# Fitting a helical minibinder to a bacterial DUF427 protein

The binder covers a surface made of a largely nonpolar loop, an adjoining patch of aromatic side chains and a rim of charged residues. This surface belongs to a bacterial DUF427 domain-containing protein, and the binder is a three-helix protein of 70 residues.

Target sequence: MVKATWNGAVLAESDKTVVVEGNHYFPRSAIRPEFFKPSDTTSICPWKGTANHSIVVGGAENRDAAWYYAEPKAAAAEIKDRIAFWKGVEIS

Starting binder: MNLSDKELNAASDILLDKDDNGEITIDEIILLIYYIEEIIRRLKERGNYPRAGDARLAKRIFEEELAAAQ

The predicted pose of the binder on its target:
């Protein structure tokens, strides 16, 4: 069981994450959507269709701390629509 | 490289589209790999190591495509 935690909240929890280069990618069904806010931030990315999200817990915001790819190449389909985290989100 | 993040994304997206359409040339695959290397560099500079990992996966995918095309 792998968890993503920030500011005292479990954002996602799954035993079915995919690991890419040591980083866990969570299935969409594993997130708790109440903590996520879509962002229109444009950011550098390797694939088309990157969707950034901010994390909001108890009024605190971790801007653009999560993303997913809607349009990766078919060879990278294992991470399509899976949620990844950075910016101090703890993976345990 | 003098491209902004937005320009680099746009340049790589054009090549990704060409690859999806079966229109990418060998020289364009080489160029795409070059752009991905810069994407990796910028992501690491900014501390986004998980996304840098995604970009390394993308690089490996196109390196395999390049090898298969030669």
């Amino acid at each position: 069981m792998v968890k993503a935690t920030w500011n005292g909240a479990v954002l996602a929890e799954s035993d079915k994450t995919v690991v890419v280069e040591g980083n866990h990618y969570f299935p969409r069904s594993a997130i708790r959507p109440e903590f996520f806010k879509p962002s229109d931030t444009t950011s550098i990315c390797p694939w088309k269709g990157t969707a950034n999200h901010s994390i909001v817990v108890g009024g605190a915001e971790n801007r653009d701390a999560a993303w997913y790819y809607a349009e990766p190449k078919a060879a990278a389909a294992e991470i399509k629509d899976r949620i990844a985290f950075w910016k101090g989100v703890e993976i345990s | 490289m003098n491209l902004s993040d937005k320009e680099l994304n746009a340049a790589s997206d054009i090549l990704l589209d060409k690859d999806d359409n079966g229109e990418i040339t060998i020289d364009e695959i080489i160029l795409l790999i070059y752009y991905i290397e810069e994407i990796i560099r910028r992501l690491k500079e900014r501390g986004n190591y998980p996304r840098a990992g995604d970009a390394r996966l993308a690089k490996r995918i196109f390196e395999e495509e390049l090898a298969a095309a030669q």

All structures and changes in binding here are a model's predictions, not laboratory measurements. Each round makes substitutions in the parent, the best binder so far, and they are kept only if the design improves.

## The aromatic patch and its surroundings

What does D54W do, given that binder Asp54 in helix 3 rests against target Tyr25 and Tyr69 and hydrogen-bonds to both?

The variant is less likely to bind, by the model, which cannot place it with confidence. Tryptophan probably fits poorly where a small carboxylate accepts hydrogen bonds from tyrosine hydroxyls.

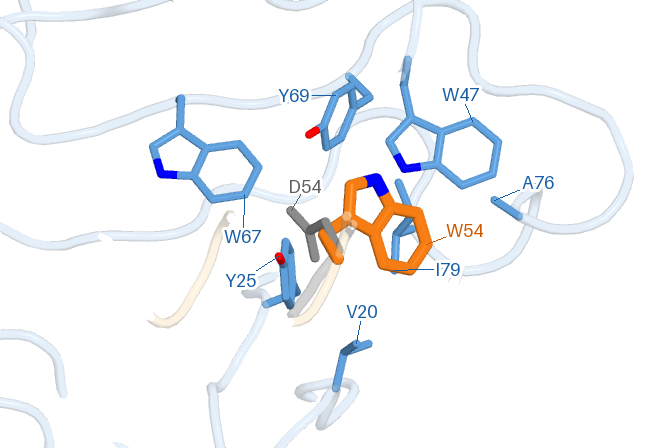
D54W beside target Tyr25, Trp67 and Tyr69, with the old side chain gray, the new one orange and target residues blue. The close-ups each come from a single predicted structure, whose polar contacts are dashed; a bond that most other predictions lack is treated as absent in the text.

What comes of combining N9M, I36L and L57Y? Binder Asn9 hydrogen-bonds to the backbone of target Ser43 and Cys45, binder Ile36 has no steady partner, and binder Leu57 touches target Val20.

The predicted chance of binding stays about level, so the parent stands. Met9 lies against target Ile44 and Cys45, and Leu36 reaches target Pro46. Tyr57 covers target Val20 and Ala76 and bonds to Glu78 and the Ala75 backbone. These gains may be offset by losing Asn9's hydrogen bonds.

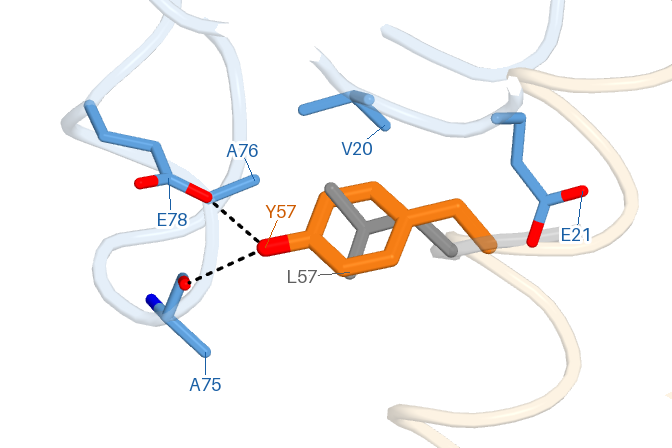
L57Y near target Val20, Ala75, Ala76 and Glu78.

How do Y49F, D54E and A55L fare? Binder Tyr49 grazes target Asn23, binder Asp54 holds the target tyrosines, and binder Ala55 sits against target Pro46.

The model finds binding less likely and gives no reliable arrangement. Longer side chains at 54 and 55 may crowd the interface, though no single substitution can be blamed.

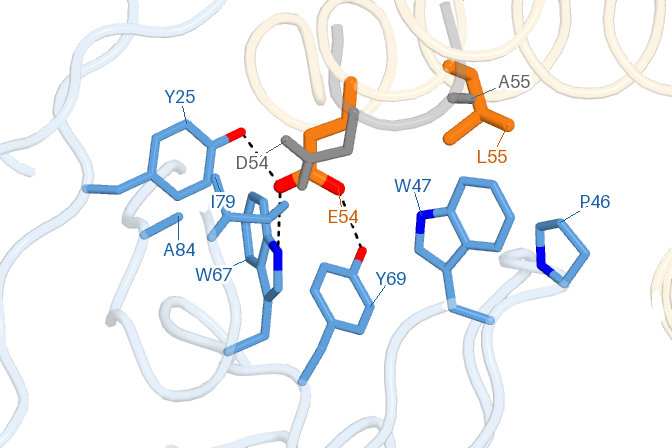
D54E and A55L near target Tyr25, Pro46 and Tyr69.

What happens with L43N, where binder Leu43 in helix 2 leans on target Ile44?

Binding is predicted to be about as likely as before, and the substitution is not kept. Asn43 hydrogen-bonds to the backbone of target Ile44 while binder Arg51 loses its bond there, perhaps an even trade.

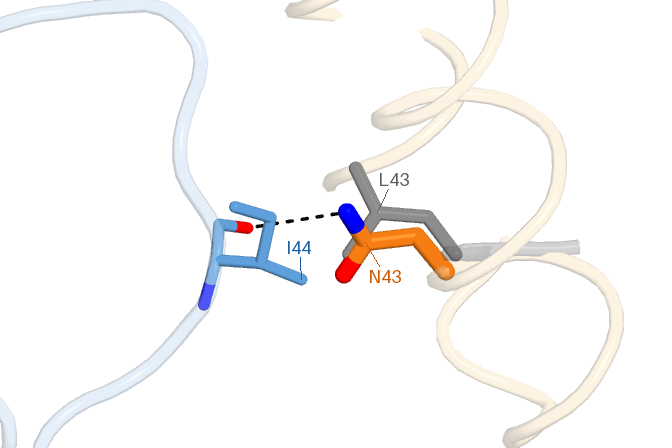
L43N beside target Ile44.

What follows from D20Q and L57S, when binder Asp20 forms a salt bridge with target Lys73 and binder Leu57 meets target Val20?

This design is more likely to bind, by the model, and becomes the parent. Gln20 has no steady contact and Ser57 only brushes target Val20, but binder Glu65 now pairs with target Lys73. The lysine may be better served by this partner on helix 3, although the contacts offer no firm explanation.

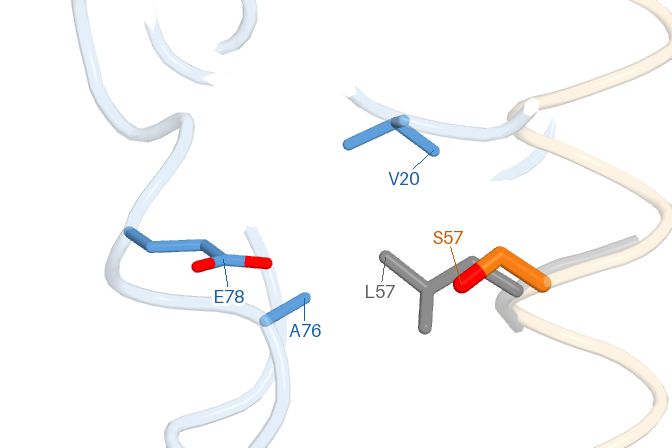
L57S near target Val20, Ala76 and Glu78.

## The target's Ser43 to Lys48 loop and neighboring rings

How does the design respond to D13E, G47W and R51F? Binder Asp13 touches target Lys48, and binder Gly47 skims target Trp86. Binder Arg51 hydrogen-bonds to target Ser43, Asn52 and the Ile44 backbone while lying along Cys45, Pro46 and Trp67.

Binding becomes far less likely in the prediction, with no dependable placement. Phenylalanine cannot supply arginine's hydrogen bonds, a plausible cause, but replacing a flexible loop glycine could also strain the binder.

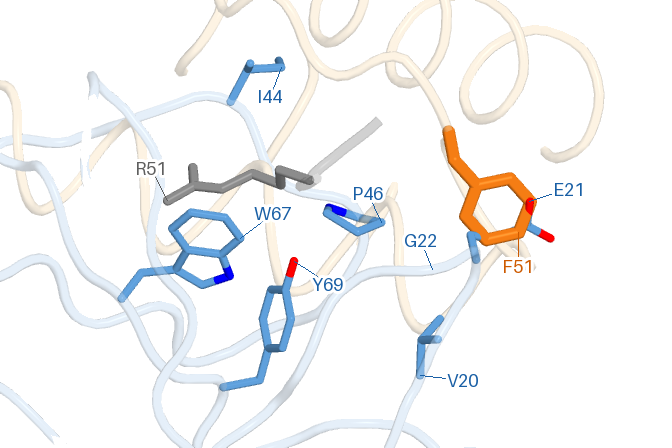
R51F laid onto the parent's pose, near target Ile44, Pro46, Trp67 and Tyr69.

What about I39Q with N48E? Binder Ile39 rests on target Ile44 and Cys45, and binder Asn48 on target Trp67 and Trp86.

The model rates this pair less likely to bind. Gln39 still touches target Ile44 and bonds to the Cys45 backbone, which binder Asn9 releases. Glu48 keeps only target Trp86. The glutamine may merely compete for an existing hydrogen bond while giving up nonpolar contact.

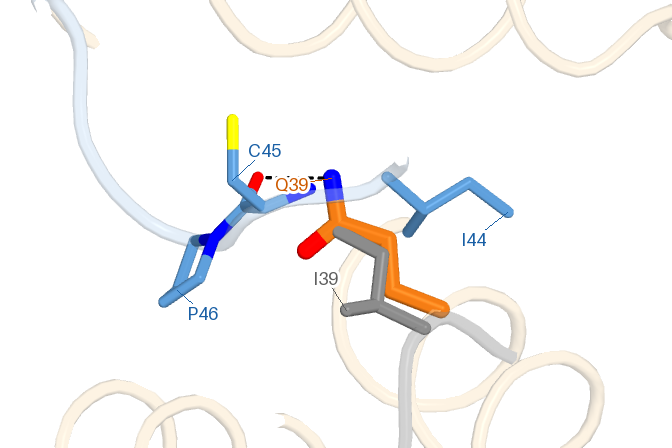
I39Q beside target Ile44, Cys45 and Pro46.

Where do N9D, L16H and R60K lead? Binder Asn9 bonds to the target loop's backbone, binder Leu16 lies against target Trp47 and Lys48, and binder Arg60 pairs with target Glu21.

They lower the modelled likelihood of binding. His16 keeps the leucine's partners and bonds to the backbone of target Pro46, but Asp9 retains only contact with target Ile44, and Lys60 has no steady partner. The lost salt bridge may matter, as may aspartate's inability to donate hydrogen bonds to backbone carbonyls.

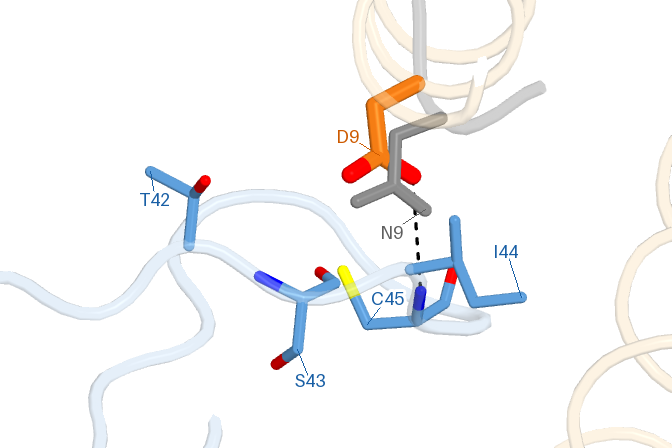
N9D near target Ser43, Ile44 and Cys45.

What is the effect of N9M with I39V, when binder Asn9 and Ile39 both engage target Ile44 and Cys45?

By the model, the variant is less likely to bind. Both new side chains touch those same residues, but Asn9's hydrogen bonds disappear and binder Leu8 leaves target Ile44. The new packing may be too little compensation in this parent.

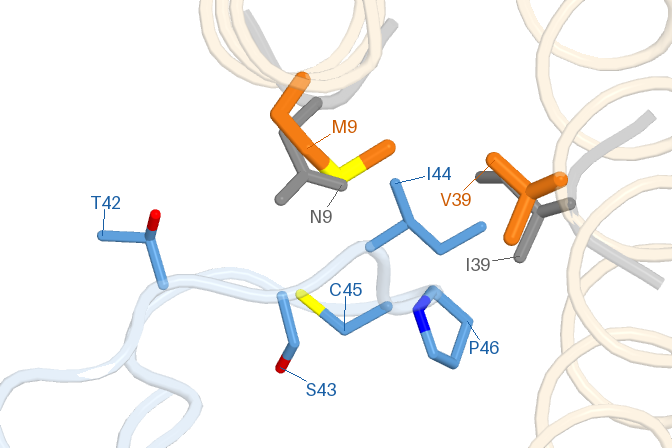
N9M and I39V around target Ile44, Cys45 and Pro46.

How do D19A, P50V and R51L play out? Binder Asp19 pairs with target Lys73, binder Pro50 sits against target Asn23, Trp67 and Trp86, and binder Arg51 bonds to target Ser43, Ile44 and Asn52.

The computed chance of binding falls sharply. Ala19 loses the salt bridge, although binder Asp17 takes it up, and Val50 loses target Trp86. Leu51 touches target Cys45, Thr50 and Trp67 without hydrogen bonding. As with R51F, nonpolar bulk seems a poor replacement for arginine, though neither round isolates it.

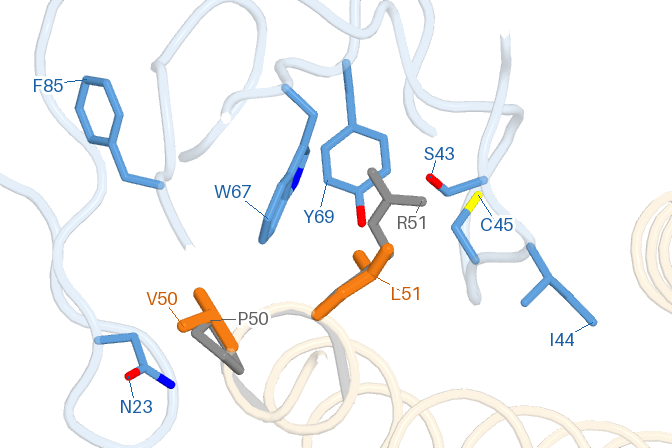
R51L and P50V near target Asn23, Cys45 and Trp67.

What do R46L and D54E bring, with binder Arg46 only grazing target Ile44 and Trp86, and binder Asp54 bonded to target Tyr25 and Tyr69?

The result is much less likely to bind, according to the model. Leu46 remains marginal. Glu54 keeps the tyrosine bonds, adds one to target Trp67 and presses against Pro46, Trp47 and Ile79. These contacts do not explain the drop, but the longer side chain may push its charge into overly nonpolar surroundings.

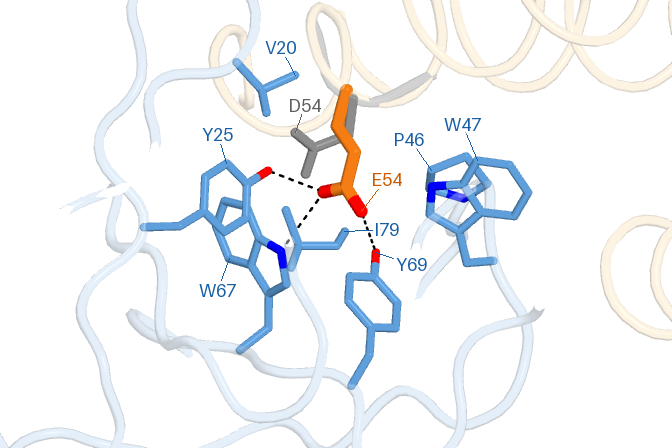
D54E among target Tyr25, Trp47, Trp67 and Tyr69.

What if N9D is paired with R46P, changing binder Asn9 on the target loop's backbone and binder Arg46 at the interface's edge?

The model makes binding far less likely and settles on no trustworthy complex. Proline may disrupt the end of helix 2, and aspartate again removes a hydrogen-bond donor.

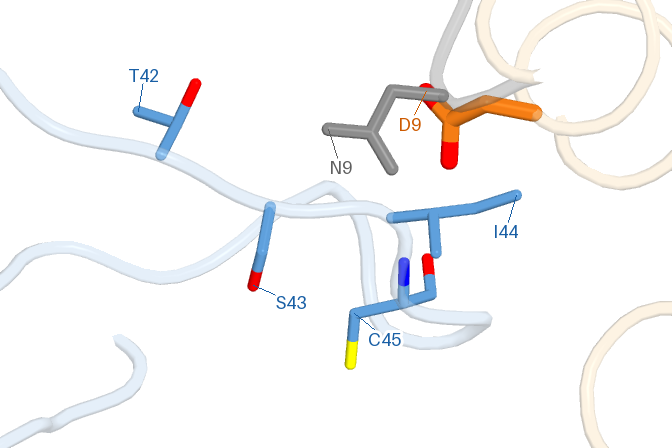
N9D beside target Thr42, Ser43, Ile44 and Cys45.

## The nonpolar patches at target Ile44, Pro46 and Val20

How do N9M, L43N and S57Y behave together? Binder Asn9 bonds to the backbone of target Ser43 and Cys45, binder Leu43 touches target Ile44, and binder Ser57 scarcely reaches target Val20.

Binding is more likely, by the model, and all three pass into the new parent. Met9 rests on target Ile44, and Asn43 bonds to that residue's backbone. Tyr57 covers target Val20 and Ala76 and bonds to Glu78. A ring tipped with a hydroxyl plausibly suits this mixed patch. Yet each new residue has appeared before without a gain, so the benefit seems to depend on context.

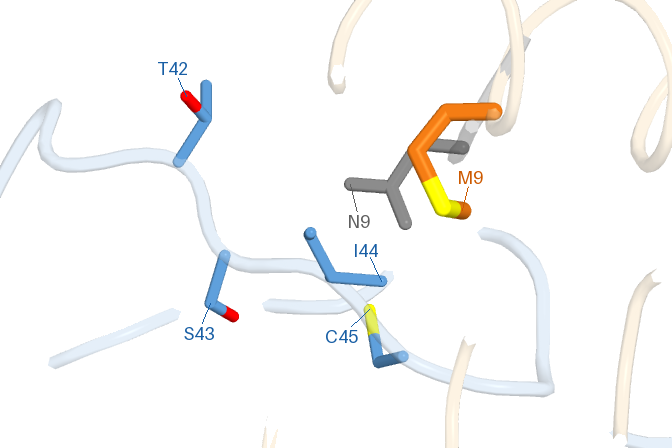
N9M near target Ser43, Ile44 and Cys45.

What does I36L do alone, given that binder Ile36 in helix 2 has no steady target contact?

It raises the predicted likelihood of binding and is kept. Leu36 reaches target Pro46, probably because leucine branches farther from the backbone. The same contact forms in round 2, where the accompanying substitutions or the different parent may mask its value.

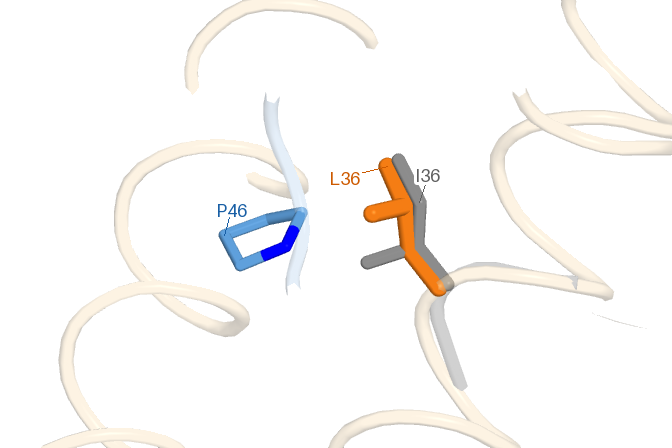
I36L beside target Pro46.

What results from G53N and Y57K? Binder Gly53 brushes target Glu21, while binder Tyr57 now covers target Val20, Ala76 and Ile79 and bonds to Glu78.

The model judges the variant less likely to bind. Both new side chains touch target Glu21, and Asn53 bonds to its backbone. Lys57 forms no salt bridge with target Glu78 and leaves the tyrosine's patch, which probably contributes to the loss.

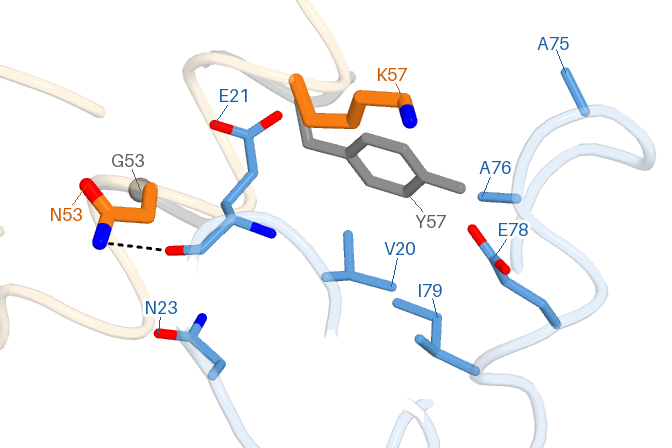
Y57K and G53N near target Val20, Glu21, Ala76 and Glu78.

How do L32F and I39V turn out, when binder Leu32 has no steady partner and binder Ile39 lies on target Ile44 and Cys45?

The pair makes binding more likely in the model, and both are kept. Phe32 only grazes target Pro46, and Val39 retains the isoleucine's partners, so the contacts explain little. Since I39V also appears in the unfavorable round 9, any benefit may depend on how its neighbors seat helix 2.

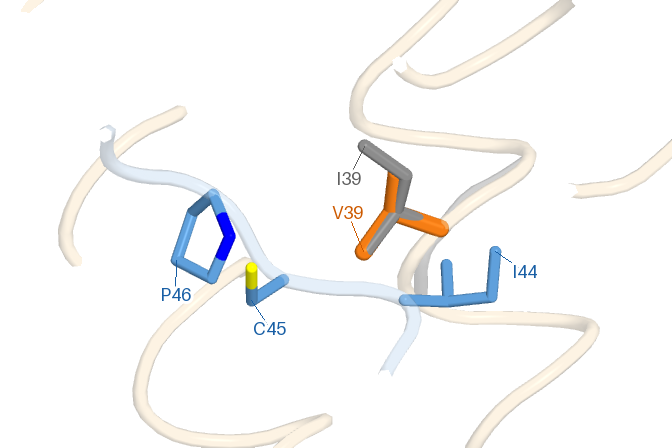
I39V against target Ile44, Cys45 and Pro46.

## The whole interface

The design from round 16 is the best overall, carrying N9M, D20Q, L32F, I36L, I39V, L43N and L57Y. By the model, it is far more likely to bind than the starting binder, and its interface is predicted with confidence.

Final binder: MNLSDKELMAASDILLDKDQNGEITIDEIILFIYYLEEVIRRNKERGNYPRAGDARYAKRIFEEELAAAQ

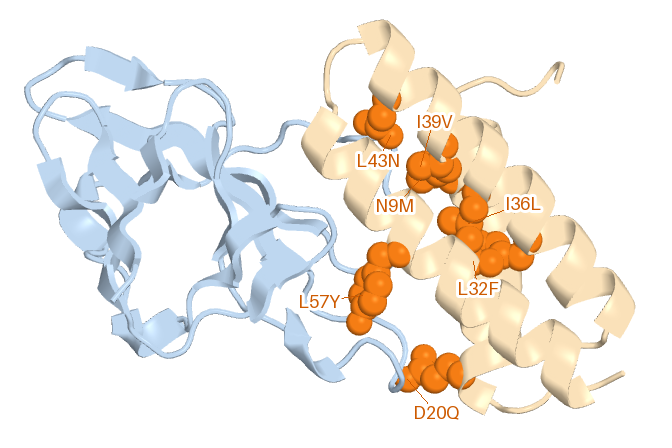
The final complex, with the target pale blue, the binder pale orange and side chains that differ from the start as orange spheres.

The predictions favor a polar center on helix 3. Binder Asp54 offers a short carboxylate to target Asn23, Tyr25, Trp67 and Tyr69, while binder Arg51 hydrogen-bonds to target Ser43, Asn52 and Tyr69.

Around that center, they favor nonpolar cover for target Ile44, Cys45 and Pro46, supplied jointly by binder Met9, Leu36, Val39 and Ala55, with binder Asn43 bonding to the loop's backbone. Binder Leu16, Ala58, Ile61 and Phe62 surround target Trp47, and binder Tyr57 spans the patch from target Val20 to Glu78. At the rim, binder Asp17, Asp19 and Glu65 meet target Lys48 and Lys73, while binder Arg56 and Arg60 meet target Glu21.

The predictions argue against larger side chains at binder position 54. On the evidence of combined substitutions only, they also disfavor nonpolar residues at 51, aspartate at 9, glutamine at 39, proline at 46 and lysine at 57.